# Design review: a nanobody against an arginine transporter

The target is an arginine transporter from Rhodobacterales, possibly a single domain of it.

Target sequence: MRFPLIAATAALILTTAVAAEAGPVSRACLASDSKARSYALCRCLQQVANQTLDRSDQRLAAKIFRKPQMAQDIKMSDSRSHEVFWTKYKSFGATASRSCS

Starting nanobody, numbered sequentially along the chain: QVQLQESGGGLVQPGGSLRLSCAASGFTISNFFMSWVRQAPGEGREWVSSISWSGGSTYYADSVKGRFTIARDNVKNTLYLLMDSLKSDDTAVYYCARFLLPGADTSWGQGTQVTVSS

Every structure and effect described here is a computed prediction, with no experimental confirmation.

## The CDR2 and CDR3 contact surfaces

The first candidate is W53Y/P102Y. In the parent, CDR2 residue W53 lies against target C29, D33, L41, L45 and F65, while CDR3 residue P102 meets target I64, F65 and P68. Their backbones hydrogen-bond to target D33 and Y89, respectively. The pair is predicted to hurt binding, so the parent stays. No reliable pose emerges, and although tyrosine may be too bulky for the proline's place, the two mutations are not separated here.

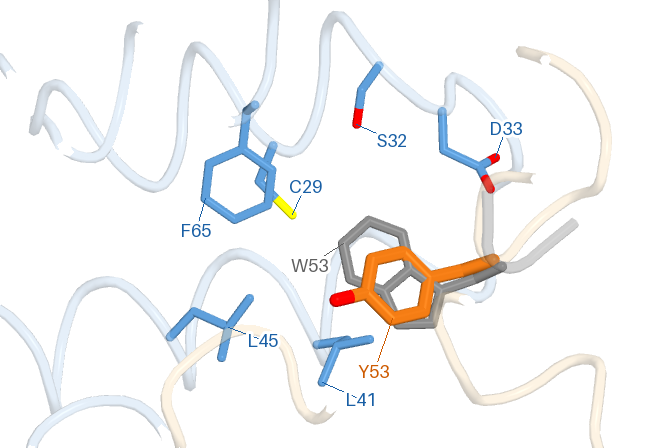
W53Y laid onto the parent's pose near target C29, D33, L41, L45 and F65, with the old side chain gray, the new one orange and target residues blue. The close-ups each come from a single predicted structure, whose polar contacts are dashed; the text goes by what most predictions agree on, which may be fewer bonds.

S52G removes a CDR2 side chain that touches target D33 and hydrogen-bonds to it. Against the target, this variant is expected to perform worse than the parent. Its placement is uncertain, but the single change suggests that the serine matters, either by pairing with the aspartate or by steadying the loop.

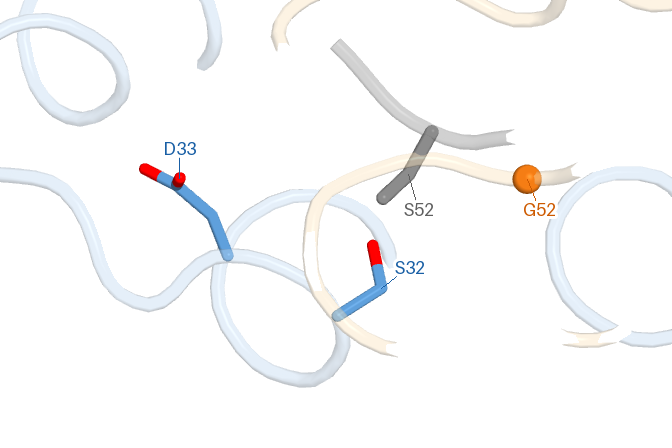
S52G beside target S32 and D33.

F33T/Y59L/L101N alters all three CDRs. Binder F33 has no consistent contact, Y59 rests on target P68, and L101 sits among target L45, F65, Y89, F92 and G93. The modelled grip is greatly loosened, leaving no dependable pose. A polar amide in that hydrophobic patch is a plausible cause, though the other mutations may share the cost.

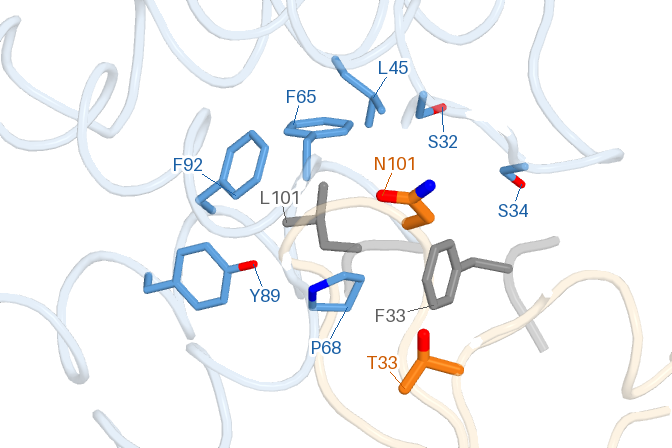
L101N and F33T, with target S32, L45, F65, P68, Y89 and F92.

S52R/Y59Q/P102Y replaces the serine bonded to target D33, the tyrosine on target P68 and the proline against target I64, F65 and P68. Versus the parent, it is predicted to bind far worse. The new contacts cannot be assigned, but putting large side chains at two compact contact positions could crowd both loops at once.

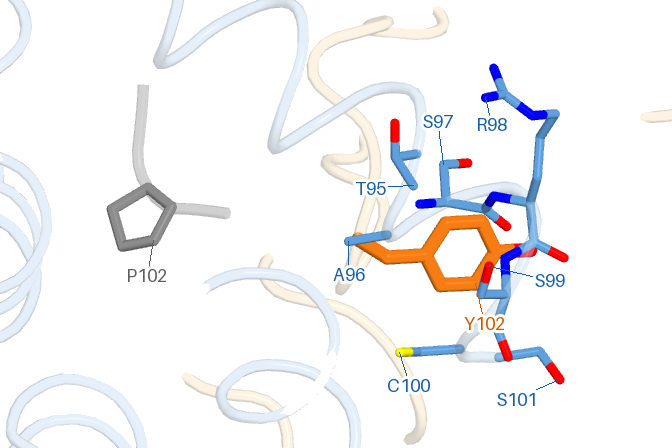
P102Y laid onto the parent's pose, with target residues T95 through S101.

L101Y/A104E changes the leucine in the hydrophobic patch and an alanine that leans on target Y89. In the prediction, the combination hurts binding. Without a trustworthy pose, either of two explanations could hold: tyrosine fits the patch poorly, or glutamate brings an unpaired charge against the aromatic ring.

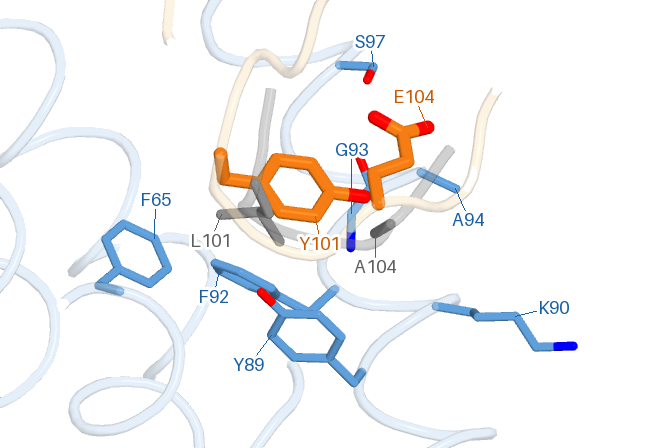
L101Y and A104E near target F65, Y89, K90, F92 and G93.

S54G/G55A modifies the CDR2 turn. Binder S54 hydrogen-bonds to target D33 through both backbone and side chain and touches target K35, while binder G55 only grazes that aspartate. The variant is computed to perform worse than the parent, and its pose is unresolved. Moving the glycine may disturb the turn, since glycine allows backbone angles that other residues resist.

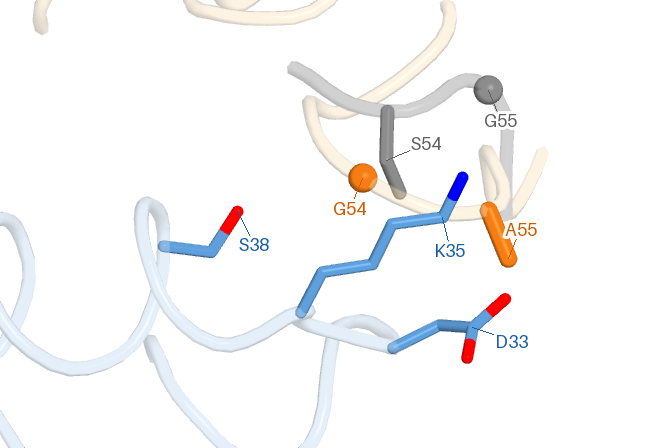
S54G and G55A beside target D33, K35 and S38.

The binder is next altered by S52G/G55E, at the serine bonded to target D33 and the glycine that brushes it. Its predicted grip is loosened, again with no clear placement. S52G is already unfavorable alone, so any added repulsion between the glutamate and target D33 remains conjecture.

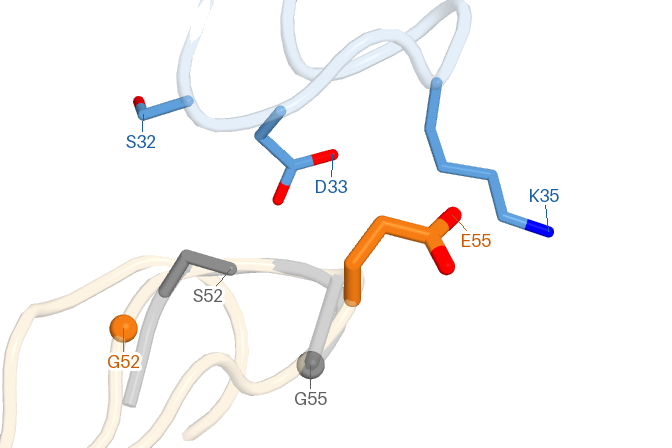
G55E and S52G near target S32, D33 and K35.

G103N adds a side chain to a CDR3 position that only just reaches target A71 and W86. It is expected to bind worse than the parent. There are no reliable new contacts to explain this, though the loop may need glycine's small size or flexibility next to the proline.

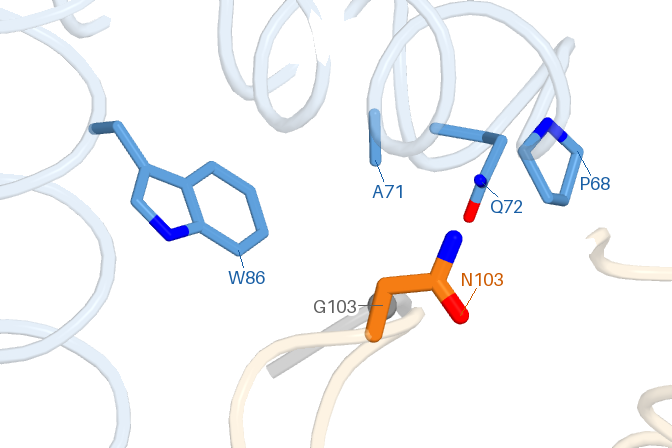
G103N with target P68, A71, Q72 and W86.

W53Y/S57G/L101V shrinks three contact residues: the tryptophan spanning target C29, D33, L41, L45 and F65, a serine bonded to the backbone of target S32, and the leucine in the hydrophobic patch. Together they are predicted to help binding, and this candidate becomes the parent.

Binder Y53 keeps the backbone bond to target D33 and touches L41, binder G57 makes only glancing contact, and binder V101 holds target L45, F65 and F92. Elsewhere, binder G56 gains backbone bonds to target D33 and S34, and framework W47 reaches target Q72, while CDR3 gives up contacts with target S97 and P68. CDR2 may now sit better against the target loop, but no one mutation can take the credit.

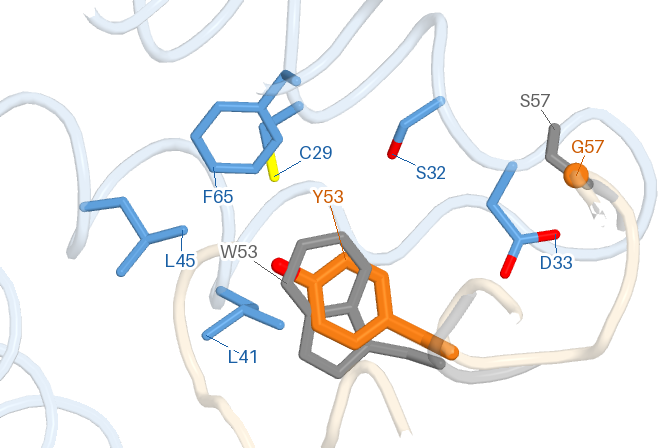
W53Y and S57G with target C29, S32, D33, L41, L45 and F65.

## CDR1 and the flanks of CDR3

L100M exchanges a leucine that, in this parent, contacts target L41, L45, A96, C100 and S101. The variant is predicted to perform better and is carried forward. Methionine trades target L41 for S97 and keeps the rest. Binder Y53 also settles against target D33 and F65, and binder G57 forms a main-chain bond with target S32. The flexible, unbranched side chain may follow the end of the target's last helix more easily.

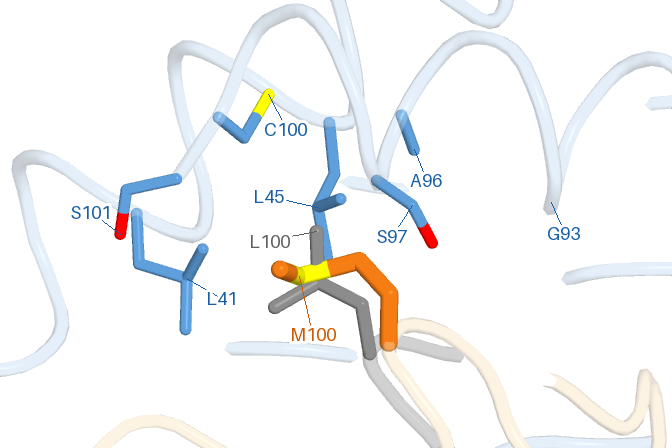
L100M among target L41, L45, A96, S97, C100 and S101.

F33W/T106E alters a CDR1 phenylalanine that now touches target P68 and a CDR3 threonine that skims target S97. The modelled grip is tightened, and both mutations join the parent. Binder W33 spans target S32, F65 and P68, and binder E106 forms a salt bridge with target K75. Binder W47 and Y53 lose their packing against target P68 and D33, respectively. The broader ring, the charge pair or both could account for the gain.

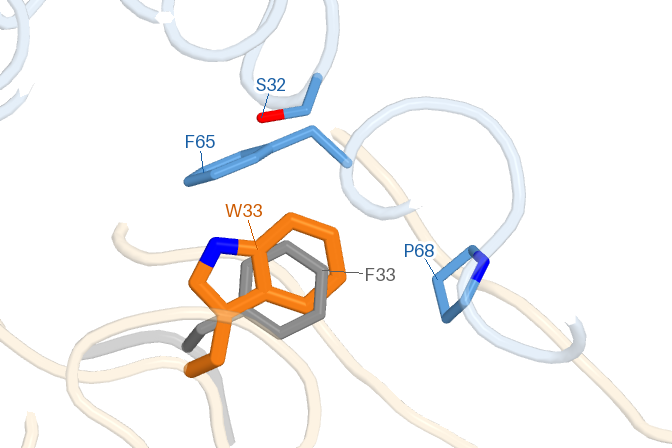
F33W against target S32, F65 and P68.

F99A removes a CDR3 ring that has no stable contact with the target. Versus the parent, it is predicted to bind better, and it is kept. Alanine makes no steady contact either, but binder W47 regains target P68 and adds a backbone hydrogen bond to target Q72. The effect is probably indirect, perhaps a change in how CDR3 sits against the nanobody's own framework.

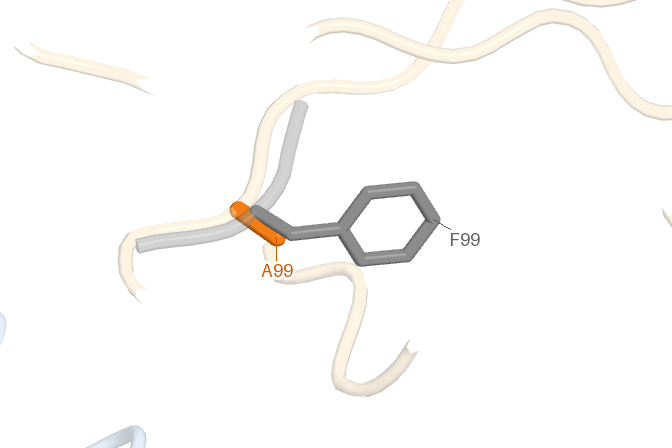
F99A, with no target residue close enough to be drawn.

## Around target L41, F65 and P68

Y53W restores the starting tryptophan where tyrosine lies against target D33 and L41. The change neither helps nor hurts predicted binding, so tyrosine stays. The larger ring also reaches target C29, L45 and F65, but binder W33 loses target S32 and F65, and binder S52 loses its bond to target S32. The two tryptophans may compete for one surface, so that gains and losses cancel.

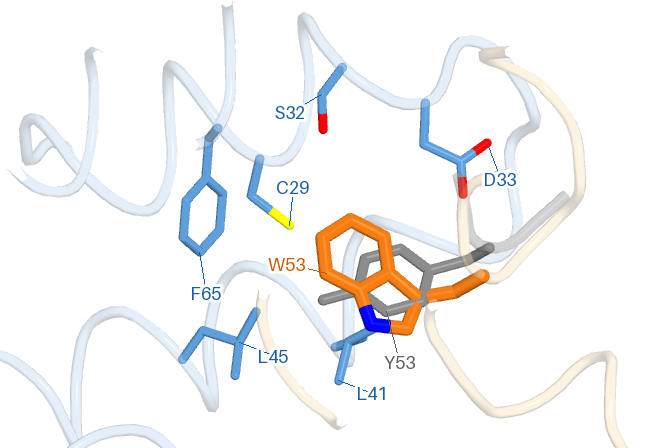
Y53W among target C29, S32, D33, L41, L45 and F65.

P102F replaces the proline that fits against target I64 and F65 and bonds through its backbone to target Y89. The variant is computed to perform far worse than the parent. Phenylalanine keeps the backbone bond but moves to target P68 and A71, while binder W33 loses target S32 and F65 and binder W47 loses target P68. The ring seems to displace its neighbors, and the loop may also miss proline's rigidity. This agrees with both candidates containing P102Y.

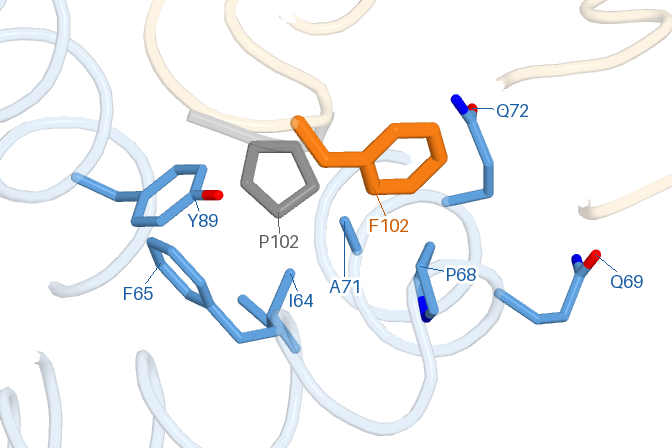
P102F with target I64, F65, P68, A71 and Y89.

Y59F takes the hydroxyl from a tyrosine that rests on target P68 and now also bonds to the backbone of target S32. The predicted grip stays much as it was, and the parent is retained. Phenylalanine preserves the proline contact, which suggests that the hydrogen bond adds little.

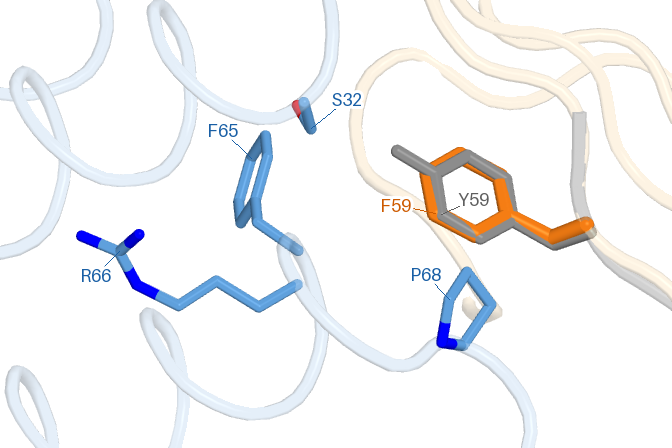
Y59F near target S32, F65, R66 and P68.

Y53N/R98S/M100I changes the tyrosine on target D33 and L41, an arginine that scarcely reaches target S97, and the methionine on target L45, A96, S97 and S101. It is expected to bind about as well as the parent and is not adopted. Binder N53 makes only faint contact, S98 makes none consistently, and CDR2 loses hydrogen bonds to target S32, D33 and A36. Binder I100 covers target L41, A96, S97, C100 and S101. That packing may offset the losses, or each change may simply be tolerated.

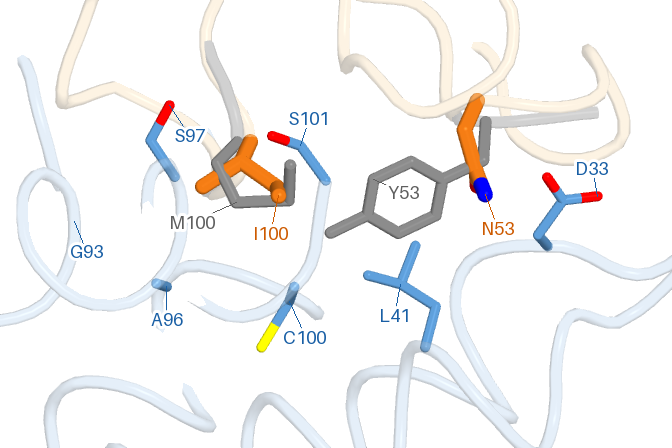
M100I and Y53N with target D33, L41, A96, S97, C100 and S101.

Y59S removes the whole ring that lies on target P68 and carries the hydroxyl to target S32. This neither helps nor hurts modelled binding, and the parent stands. Serine still touches the proline, although binder W33 loses target F65 and binder W47 loses its bond to target Q72. Taken with Y59F, this implies that neither ring nor hydroxyl is essential in this parent.

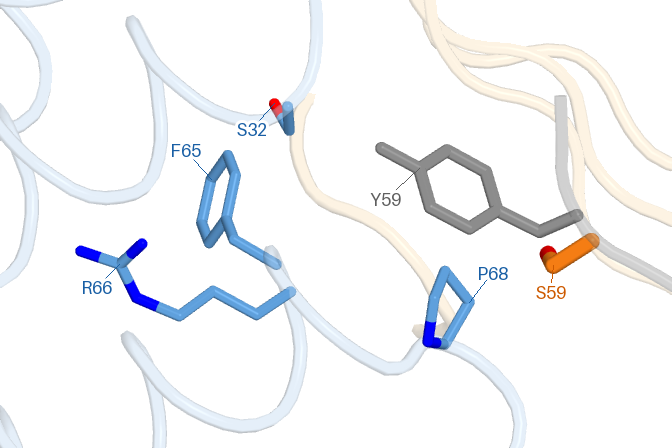
Y59S near target S32, F65, R66 and P68.

## The CDR2 turn and the target loop at D33

S52Y enlarges the serine that hydrogen-bonds to target D33 and to the backbone of target S32. The variant is predicted to perform worse than the parent. Tyrosine bonds to the backbone of target C29 and lies against C29, S32, D33 and F65, but the hydrogen bond to the aspartate is gone. Binder W33 also loses target S32 and F65. As with glycine and arginine here, the likely cost is the loss of a small, well-placed hydroxyl, which extra bulk does not replace.

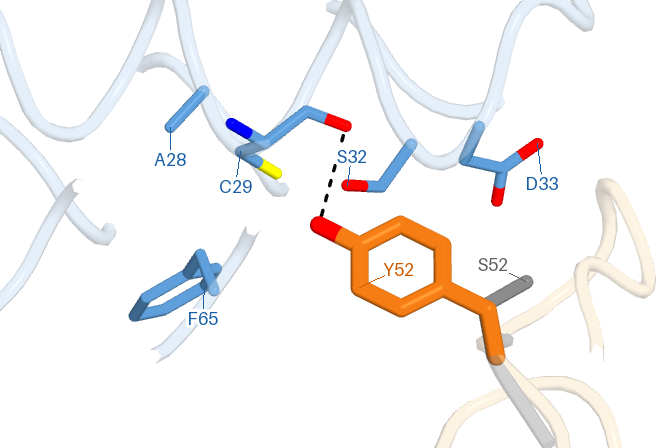
S52Y among target A28, C29, S32, D33 and F65.

S54E alters a serine that bonds to target D33 through side chain and backbone, and both touches and bonds to target A36. The computed grip is about unchanged, so serine stays. Glutamate retains only the backbone bond to D33, while binder F32 and Y53 pick up target S101 and F65, respectively, and a few other contacts lapse. The hydroxyl appears dispensable, which points to turn geometry as the trouble with S54G/G55A.

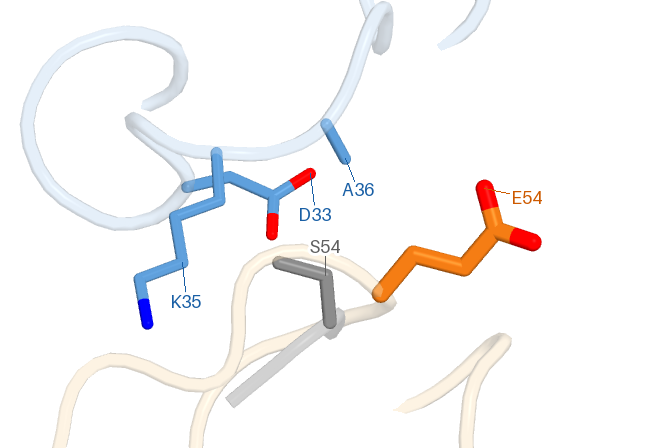
S54E beside target D33, K35 and A36.

## The interface as a whole

The highest-ranked design is the parent established by F99A, which differs from the start by F33W/W53Y/S57G/F99A/L100M/L101V/T106E. It is predicted to bind far better than the starting nanobody, with a confidently modelled interface.

Final sequence: QVQLQESGGGLVQPGGSLRLSCAASGFTISNFWMSWVRQAPGEGREWVSSISYSGGGTYYADSVKGRFTIARDNVKNTLYLLMDSLKSDDTAVYYCARAMVPGADESWGQGTQVTVSS

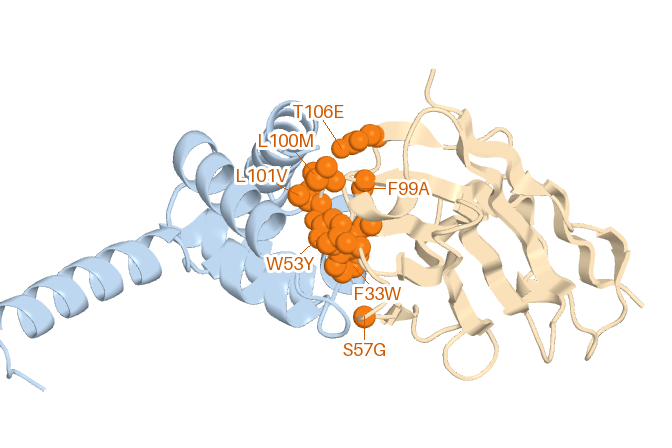
The final complex, with the target pale blue, the binder pale orange and side chains that differ from the start as orange spheres.

The predictions favor compact, nonpolar CDR3 side chains against the target's helices. Binder V101 occupies the patch formed by target L45, F65, Y89, F92 and G93, binder P102 fits target I64 and F65, and binder A104 meets target Y89. At binder position 100, methionine is preferred to leucine, with isoleucine tolerated in one combination. Small residues suit positions 99 and 103.

Along the target loop at D33, the predictions favor binder S52 and a glycine-rich turn at positions 55 to 57 that hydrogen-bonds through its backbone. Binder W33 and W47 supply aromatic cover around target P68. W33 is supported only jointly with binder E106, whose partner shifts from target K75 to S97 in the final model, so the salt bridge is uncertain. Binder positions 53, 54 and 59 accept some variety.

The changes to avoid are aromatic rings at binder position 102, replacement of S52 and asparagine at 103. On the weaker evidence of combined mutations, the predictions also disfavor asparagine or tyrosine at 101, glutamate at 104 and the loss of glycine at 55.